# Fitting a helical minibinder to adenosylcobinamide kinase

This site on bacterial adenosylcobinamide kinase posed a problem of mixed chemistry: hydrophobic side chains lay among charged residues and exposed loop backbone. A binder had to cover the greasy parts while compensating any polar groups it stripped of water.

All structures and binding effects described here were computed, and none was checked by experiment.

Target sequence: MTKTIFITGGARSGKSRFAEELAQRFGAPLGYLATAQTLDDEMAERVGKHRLRRGDAWQTIEEPLHLSRALATCDGTCNAILVDCLTLWLSNLLFHYEEQSDDAEARILEDVHRLTAALREMQTPVIVVSNEVGQGIVPENRLARRFRDIAGQANQILAAMADEVHVVISGIPLRLK

Starting 72-residue binder: LRALRRRLHGQQARRNLRFWLRHERRRAEREGLSPEERREGRERAIRDFVYLFRDVIDEAFDSIEDFLAYVR

Predicted starting complex, target first:
Amino acid sequence: MTKTIFITGGARSGKSRFAEELAQRFGAPLGYLATAQTLDDEMAERVGKHRLRRGDAWQTIEEPLHLSRALATCDGTCNAILVDCLTLWLSNLLFHYEEQSDDAEARILEDVHRLTAALREMQTPVIVVSNEVGQGIVPENRLARRFRDIAGQANQILAAMADEVHVVISGIPLRLK
Amino acid sequence: LRALRRRLHGQQARRNLRFWLRHERRRAEREGLSPEERREGRERAIRDFVYLFRDVIDEAFDSIEDFLAYVR
Repeated sequence: MTKTIFITGGARSGKSRFAEELAQRFGAPLGYLATAQTLDDEMAERVGKHRLRRGDAWQTIEEPLHLSRALATCDGTCNAILVDCLTLWLSNLLFHYEEQSDDAEARILEDVHRLTAALREMQTPVIVVSNEVGQGIVPENRLARRFRDIAGQANQILAAMADEVHVVISGIPLRLK
Repeated sequence: LRALRRRLHGQQARRNLRFWLRHERRRAEREGLSPEERREGRERAIRDFVYLFRDVIDEAFDSIEDFLAYVR
């Protein structure tokens, strides 16, 4: 049984659709672990009413910072967990650690390694979606360069530990491992 | 699920861009930049943000112009 699946791709690649379709192959119930913060009452109402009325197969969990803890809590409660997404999680960590003004990059990478340890202990299959960054022009803004480097390193770490890696190009998934 | 992803990504993209612009504004103040230099720095920060988070923006908005209007 595949434990960790890592999916990446560029803008408009279709990676989110592929990740959702792949998760659905495991059968309901499914977990959707959102790393974006959503405290908007309008969003919560719309999603809740829509899903309840249709008998949605997905259980949604919001966790912008403590991803490893959220994964451990969800383990065994569903047939697969879709983490959407590593990139936003890293952005949340950068904002979190930047106020400490110490070595934010090292702390973020420690959290990434902690995530890989948590993923290795999961019994529930986990699909992690991330953006492909670091191709093209080097950003001029210093914060942007820092984030590009962090995201690139995190993607390499996740891809190295994952059991399956897919890149989605123009809607077509290509299995890399 | 798509509707949820669209809303989440849009709100997060706005939050993230506002943080980036605040960070850039603080840098410009520390360095005592002219109004022209501040404008140029802001434009670069937006451009770099859009490049790095394009997937997040595209999930929620039909165009970059729509996203920037939403952030205001």

Each candidate was made from the best design so far and compared with it.

## 1. H23Y + D48E + D55E

The binder's His23, in helix 1, hydrogen-bonded to target Glu98 and touched Leu143. In helix 2, its Asp48 bonded to the backbone of target Glu140 and Asn141, while its Asp55 paired with target Lys15 and bonded to the Ala11 backbone. With these mutations, the binder was predicted to be on par with the start, so none was kept.

Tyr23 bonded to target Arg142 and Arg146 instead, and Glu48 preserved the backbone bonds. Glu55 lost its polar interactions but still touched target Ala11 and Asn131. Gains and losses may have cancelled.

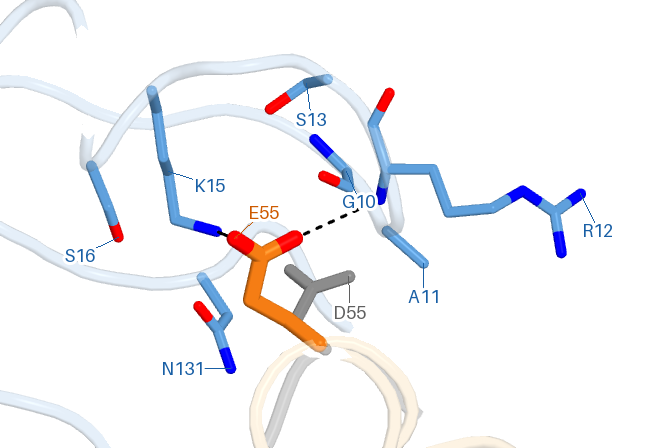
D55E near target Ala11, Lys15 and Asn131, with the old side chain gray, the new one orange and target residues blue. The close-ups each come from a single predicted structure, whose polar contacts are dashed; some don't hold up in repeat predictions, and the text doesn't count them.

## 2. R5Q

Arg5, in the binder's first helix, formed a salt bridge with target Glu20. The takeaway for R5Q was that predicted binding held steady, and arginine stayed.

Gln5 rested against target Tyr32 and hydrogen-bonded to Asp84, which also gained a bond from binder His9. These contacts plausibly made up for the missing salt bridge.

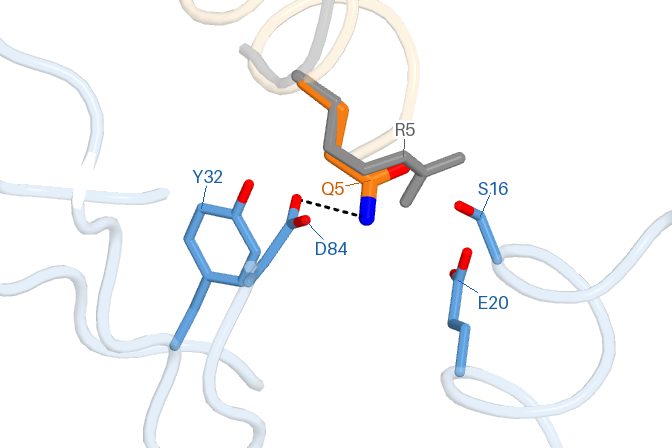
R5Q among target Ser16, Glu20, Tyr32 and Asp84.

## 3. D62L

The binder's loop residue Asp62 only grazed target Arg12. With D62L made, binding was expected to be comparable, and the mutation was dropped.

Leu62 found no lasting partner, suggesting that a hydrophobic side chain had nothing to cover here.

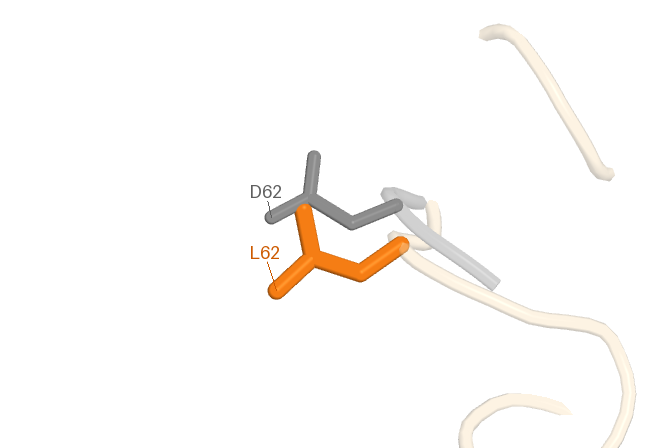
D62L, with no target residue close enough to draw.

## 4. R7F

Arg7, in binder helix 1, lay against target Met43. Following R7F, the binder was predicted to bind as strongly as before, so the starting design remained.

Phe7 touched target Met43 and Arg46, and other contacts appeared, including binder Leu4 against target His50. The extra contacts brought no evident benefit.

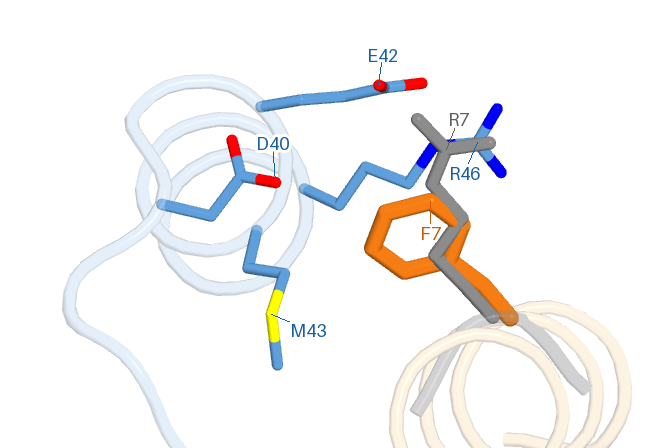
R7F beside target Asp40, Glu42, Met43 and Arg46.

## 5. R72A

Arg72, the binder's C-terminal residue, had no stable contact with the target. Given R72A, the expectation was unaltered binding, and it was not carried forward.

Ala72 was equally uninvolved, as might be expected for a tail outside the interface. Binder Tyr51 picked up a contact with target Gly134, to no apparent effect.

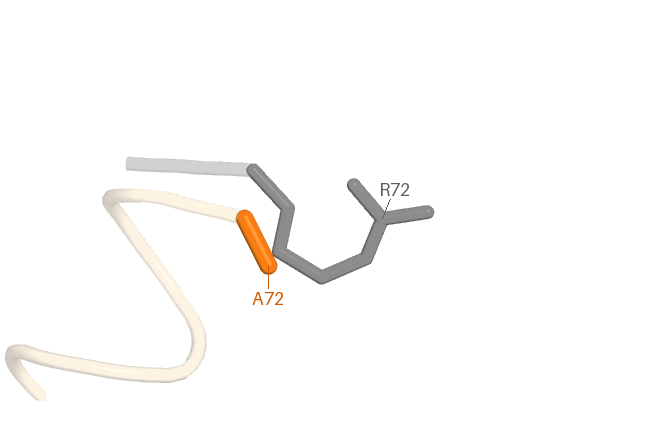
R72A, with no target residue near enough to show.

## 6. R5H + H23F + D48V

Binder Arg5 paired with target Glu20, binder His23 bonded to target Glu98, and binder Asp48 held the backbone of target Glu140 and Asn141. This combination gave a predicted poorer binder than the best design so far and was discarded.

His5 bonded to target Tyr32 and Asp84, while Phe23 and Val48 kept their packing but lost their hydrogen bonds. Binder Tyr51 also lost its bond to the target's Gln135 backbone. D48V was a plausible culprit, since valine's side chain cannot accept bonds from backbone NH groups, but it was never tested alone.

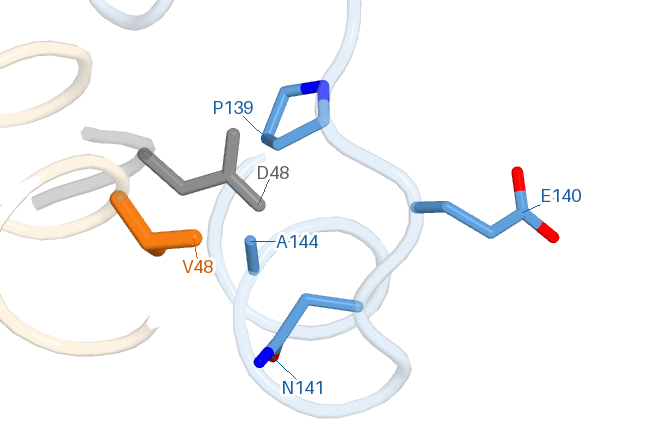
D48V beside target Pro139, Glu140, Asn141 and Ala144.

## 7. Q11R

Gln11, in binder helix 1, brushed target Gln37, Thr38 and Met43. For Q11R, the upshot was no real change in modelled binding, and glutamine was retained.

Arg11 made no persistent target contact, so its added charge probably stayed in solvent.

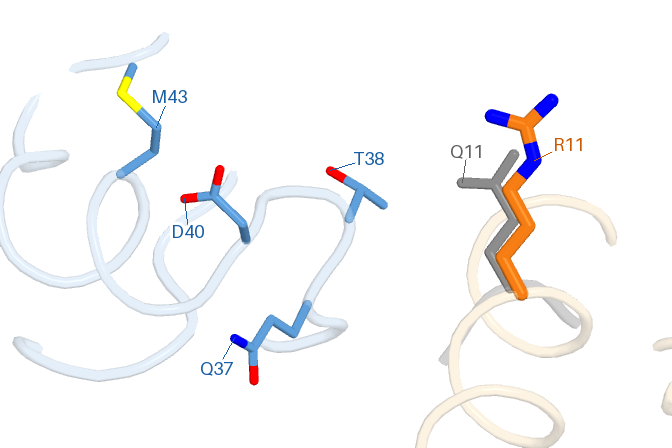
Q11R near target Gln37, Thr38, Asp40 and Met43.

## 8. H23V

The binder's His23 touched target Leu143 and hydrogen-bonded to Glu98. With valine in its place, predicted binding was comparable, and histidine stayed.

Val23 kept only the contact with target Leu143. The bond to Glu98 therefore seemed to be worth little, as is common where water can supply a replacement.

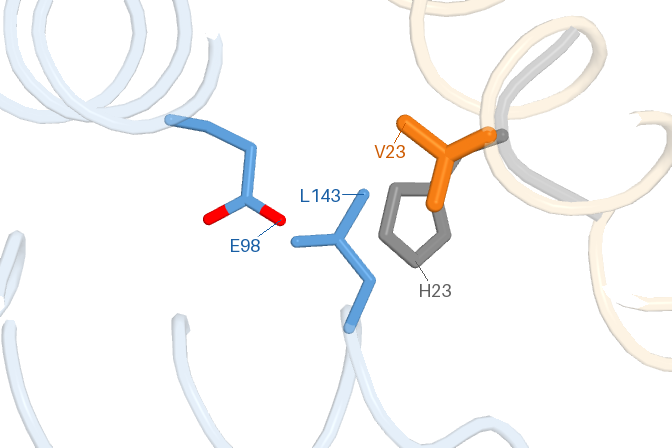
H23V next to target Glu98 and Leu143.

## 9. R7K

This mutation kept the positive charge of binder Arg7, which leaned on target Met43. After R7K, computed binding was as strong as before, and the mutation was set aside.

Lys7 had no regular target partner. Together with R7F, this suggested that neither adding nor removing packing here mattered much.

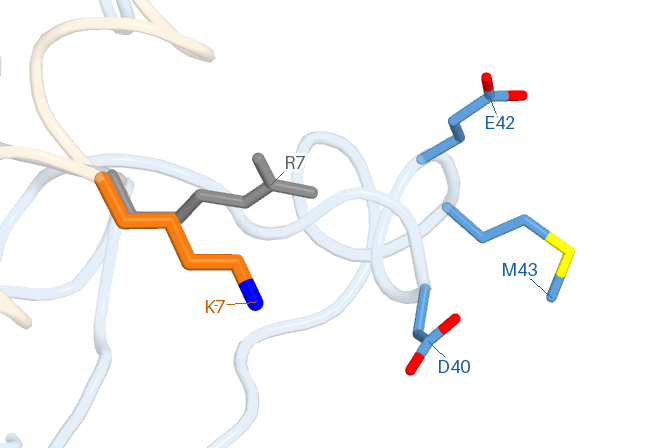
R7K near target Asp40, Glu42 and Met43.

## 10. R44I

Arg44, in binder helix 2, lay against target Glu140 and formed a salt bridge with it. Given R44I, binding was expected to improve, and this candidate became the best design so far.

Ile44 gave up the salt bridge and packed against target Glu140 and Asn141. Binder Arg47 already paired with that glutamate, so a compact hydrophobic side chain may have served better than another flexible cation.

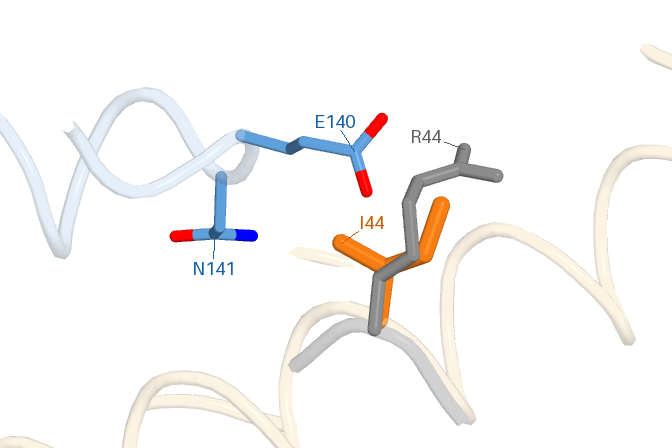
R44I beside target Glu140 and Asn141.

## 11. Y51H

Tyr51, in binder helix 2, hydrogen-bonded to the backbone of target Gln135. Y51H left the binder on par with the best design so far in the predictions and was not adopted.

The shorter His51 made no sustained target contact. Elsewhere, binder Asn16 gained packing against target Phe95, and binder Arg22 lost a salt bridge to target Glu99. The tyrosine's bond appeared dispensable.

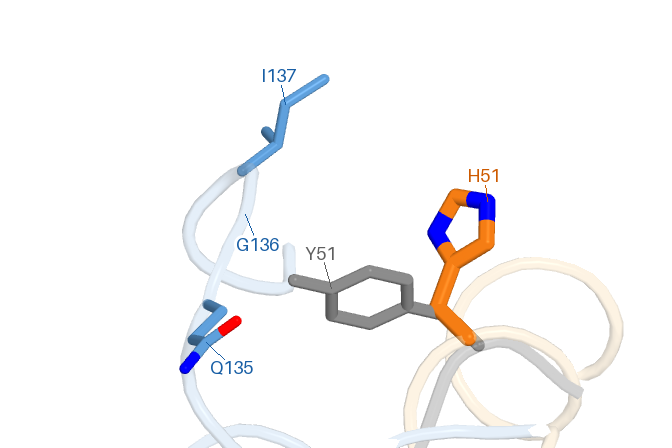
Y51H near target Gln135, Gly136 and Ile137.

## 12. W20F

Trp20, in binder helix 1, sat on a hydrophobic patch formed by target Leu143, Ala144 and Phe147. The takeaway for W20F was that predicted binding improved, so it was carried forward with R44I.

Phe20 touched target Phe95, Leu143 and Ala144. Binder Asn16 also settled against target Phe95, while binder Asp48 lost contact with target Ala144. The smaller ring may have fitted the patch more comfortably, with no indole NH to accommodate.

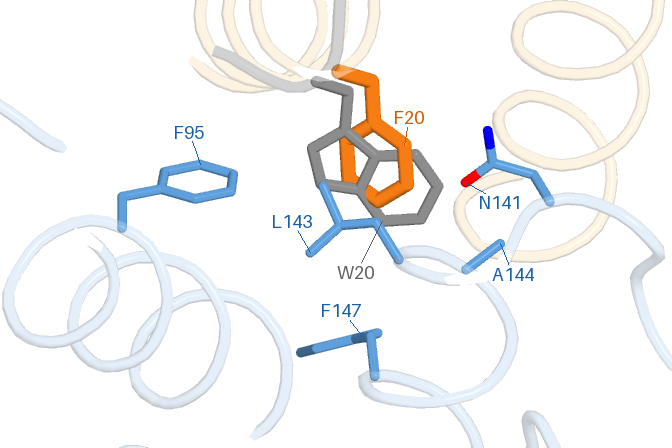
W20F among target Phe95, Leu143, Ala144 and Phe147.

## 13. H9F

His9, in binder helix 1, bonded to target Asp84 and touched Leu88. Following H9F, the binder was modelled as binding about as strongly as before, so histidine remained.

Phe9 packed against both residues without the hydrogen bond, and binder Arg5 formed a salt bridge with target Asp84. That replacement partner may have kept the carboxylate satisfied.

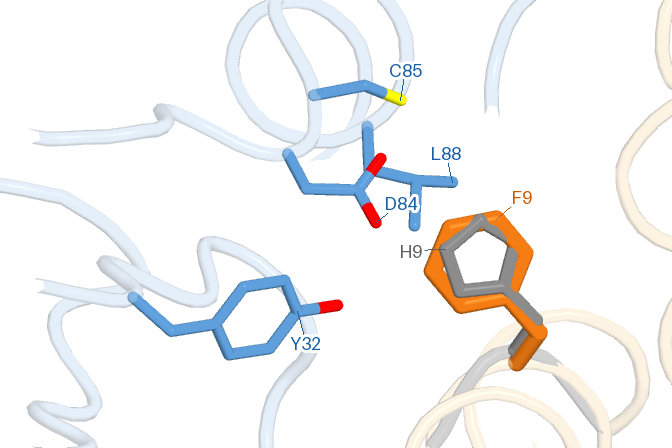
H9F among target Tyr32, Asp84, Cys85 and Leu88.

## 14. L33A + D55G + D58A

Binder Leu33 lay in a loop without a regular target partner. In helix 2, binder Asp55 paired with target Lys15, bonded to the Ala11 backbone and touched Gly10 and Asn131, while binder Asp58 paired with target Arg12. Given these mutations, the expectation was improved binding, and all three were kept.

Ala33 remained uninvolved, Gly55 only skimmed target Ala11 and Asn131, and Ala58 still touched target Arg12. The salt bridges were gone, but binder Glu59 now bonded to target Ser16, and the backbone of binder Phe61 to target Arg12. Smaller side chains may have let this stretch settle against the target loop, although no mutation could be credited individually.

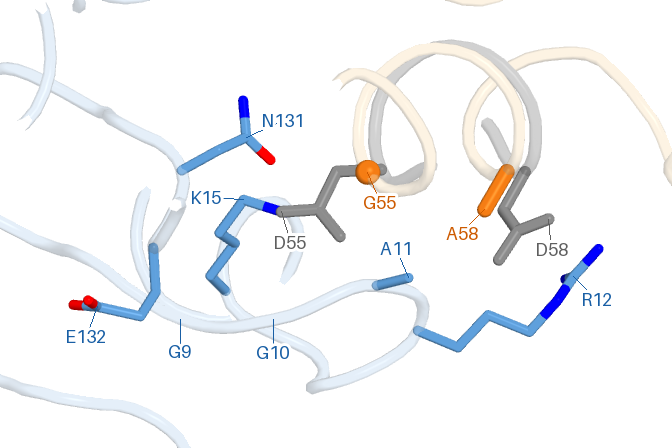
D55G and D58A near target Gly10, Ala11, Arg12, Lys15 and Asn131.

## 15. H9F + Y51H + I64V

Binder His9 now touched target Leu88, binder Tyr51 rested on target Gly136, and Ile64, in binder helix 3, had no consistent target contact. With all three replaced, binding was predicted to be unaltered, and none was kept.

Phe9 reached target Asp84, Cys85 and Leu88, and binder Arg5 again paired with target Asp84. His51 made only glancing contact, and Val64 stayed off the interface. The result agreed with the separate tests of H9F and Y51H.

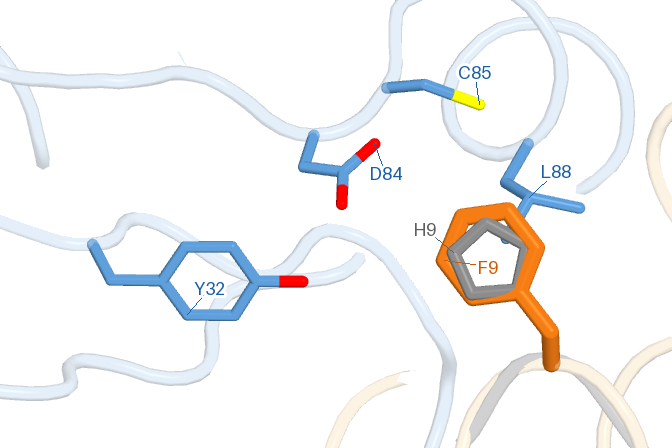
H9F beside target Tyr32, Asp84, Cys85 and Leu88.

## 16. V56Y

Val56, in binder helix 2, nestled against target Leu88. V56Y made for a predicted poorer binder than the best design so far, so valine stayed.

Tyr56 touched target Cys85, Leu88 and Asn131 and hydrogen-bonded to the last. However, binder Tyr51, Leu52 and Glu59 lost their respective contacts with target Gly136, Phe147 and Ser16. The bulky ring probably made its own contacts at the cost of unseating the helix.

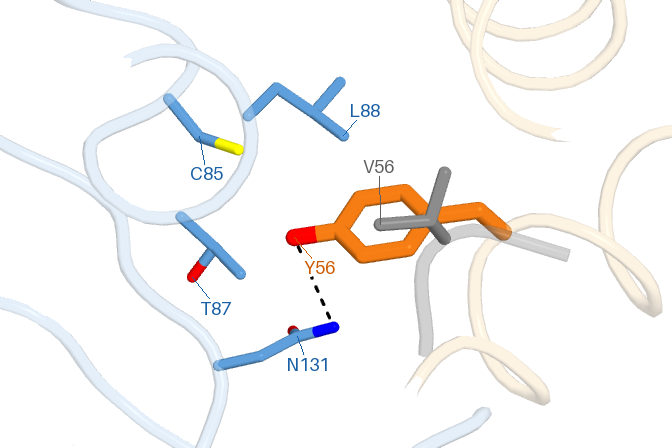
V56Y among target Cys85, Thr87, Leu88 and Asn131.

## 17. Y51H

Binder Tyr51, still resting on target Gly136, was mutated alone in the updated design. The upshot for Y51H was that predicted binding held steady, and tyrosine was retained.

His51 bonded to the backbone of target Gln135, and binder Ala58 gained contact with target Ala11. Either ring seemed acceptable here, with or without that hydrogen bond.

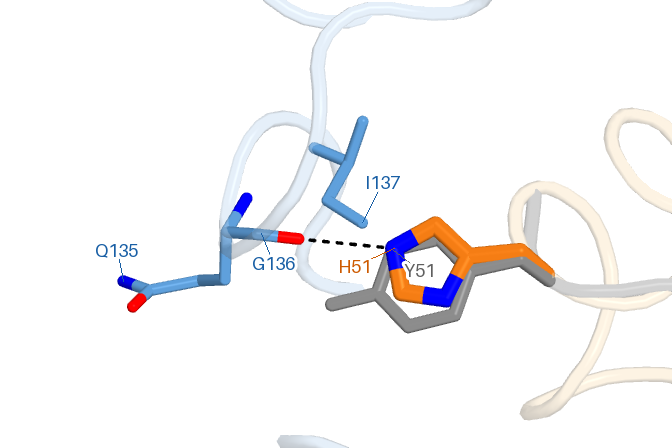
Y51H beside target Gln135, Gly136 and Ile137.

## The final design and what this target wants

The best design overall was candidate 14, carrying W20F + L33A + R44I + D55G + D58A. It was predicted to bind far better than the start, with a confidently modelled interface.

Final sequence: LRALRRRLHGQQARRNLRFFLRHERRRAEREGASPEERREGREIAIRDFVYLFRGVIAEAFDSIEDFLAYVR

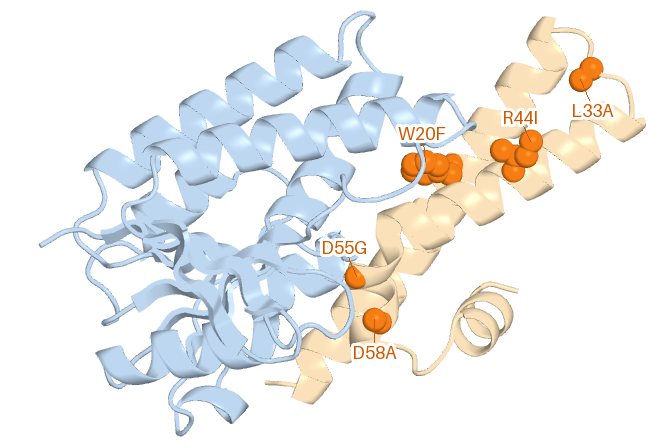
The whole final complex, with the target pale blue, the binder pale orange and side chains that differ from the start as orange spheres.

The predictions favored a hydrophobic center with carefully sized side chains. Binder Phe19, Phe20, Leu52 and Phe53 together covered target Phe95, Leu143, Ala144 and Phe147, while binder Val56 met target Leu88. Phenylalanine was preferred to tryptophan at binder position 20, and isoleucine to arginine at 44.

Around that center, the favored design kept well-matched polar groups. Binder Gln12 bonded to target Gln37 and Asn92, and binder Asn16 to target Ser91. Binder Arg47 paired with target Glu140, and the carboxylate of binder Asp48 held the backbone of target Glu140 and Asn141. Near target Ala11 and Arg12, small uncharged residues at binder positions 55 and 58 were favored, though only tested together and alongside L33A.

The predictions argued against a bulky ring at binder position 56 and against changing 5, 23 and 48 together to histidine, phenylalanine and valine, where the lost carboxylate was the likeliest cause. They were largely indifferent to the single mutations tried at 5, 7, 9, 11, 23, 51, 62 and 72. Overall, they appeared to favor side chains that let the helices sit well over those that simply added contacts.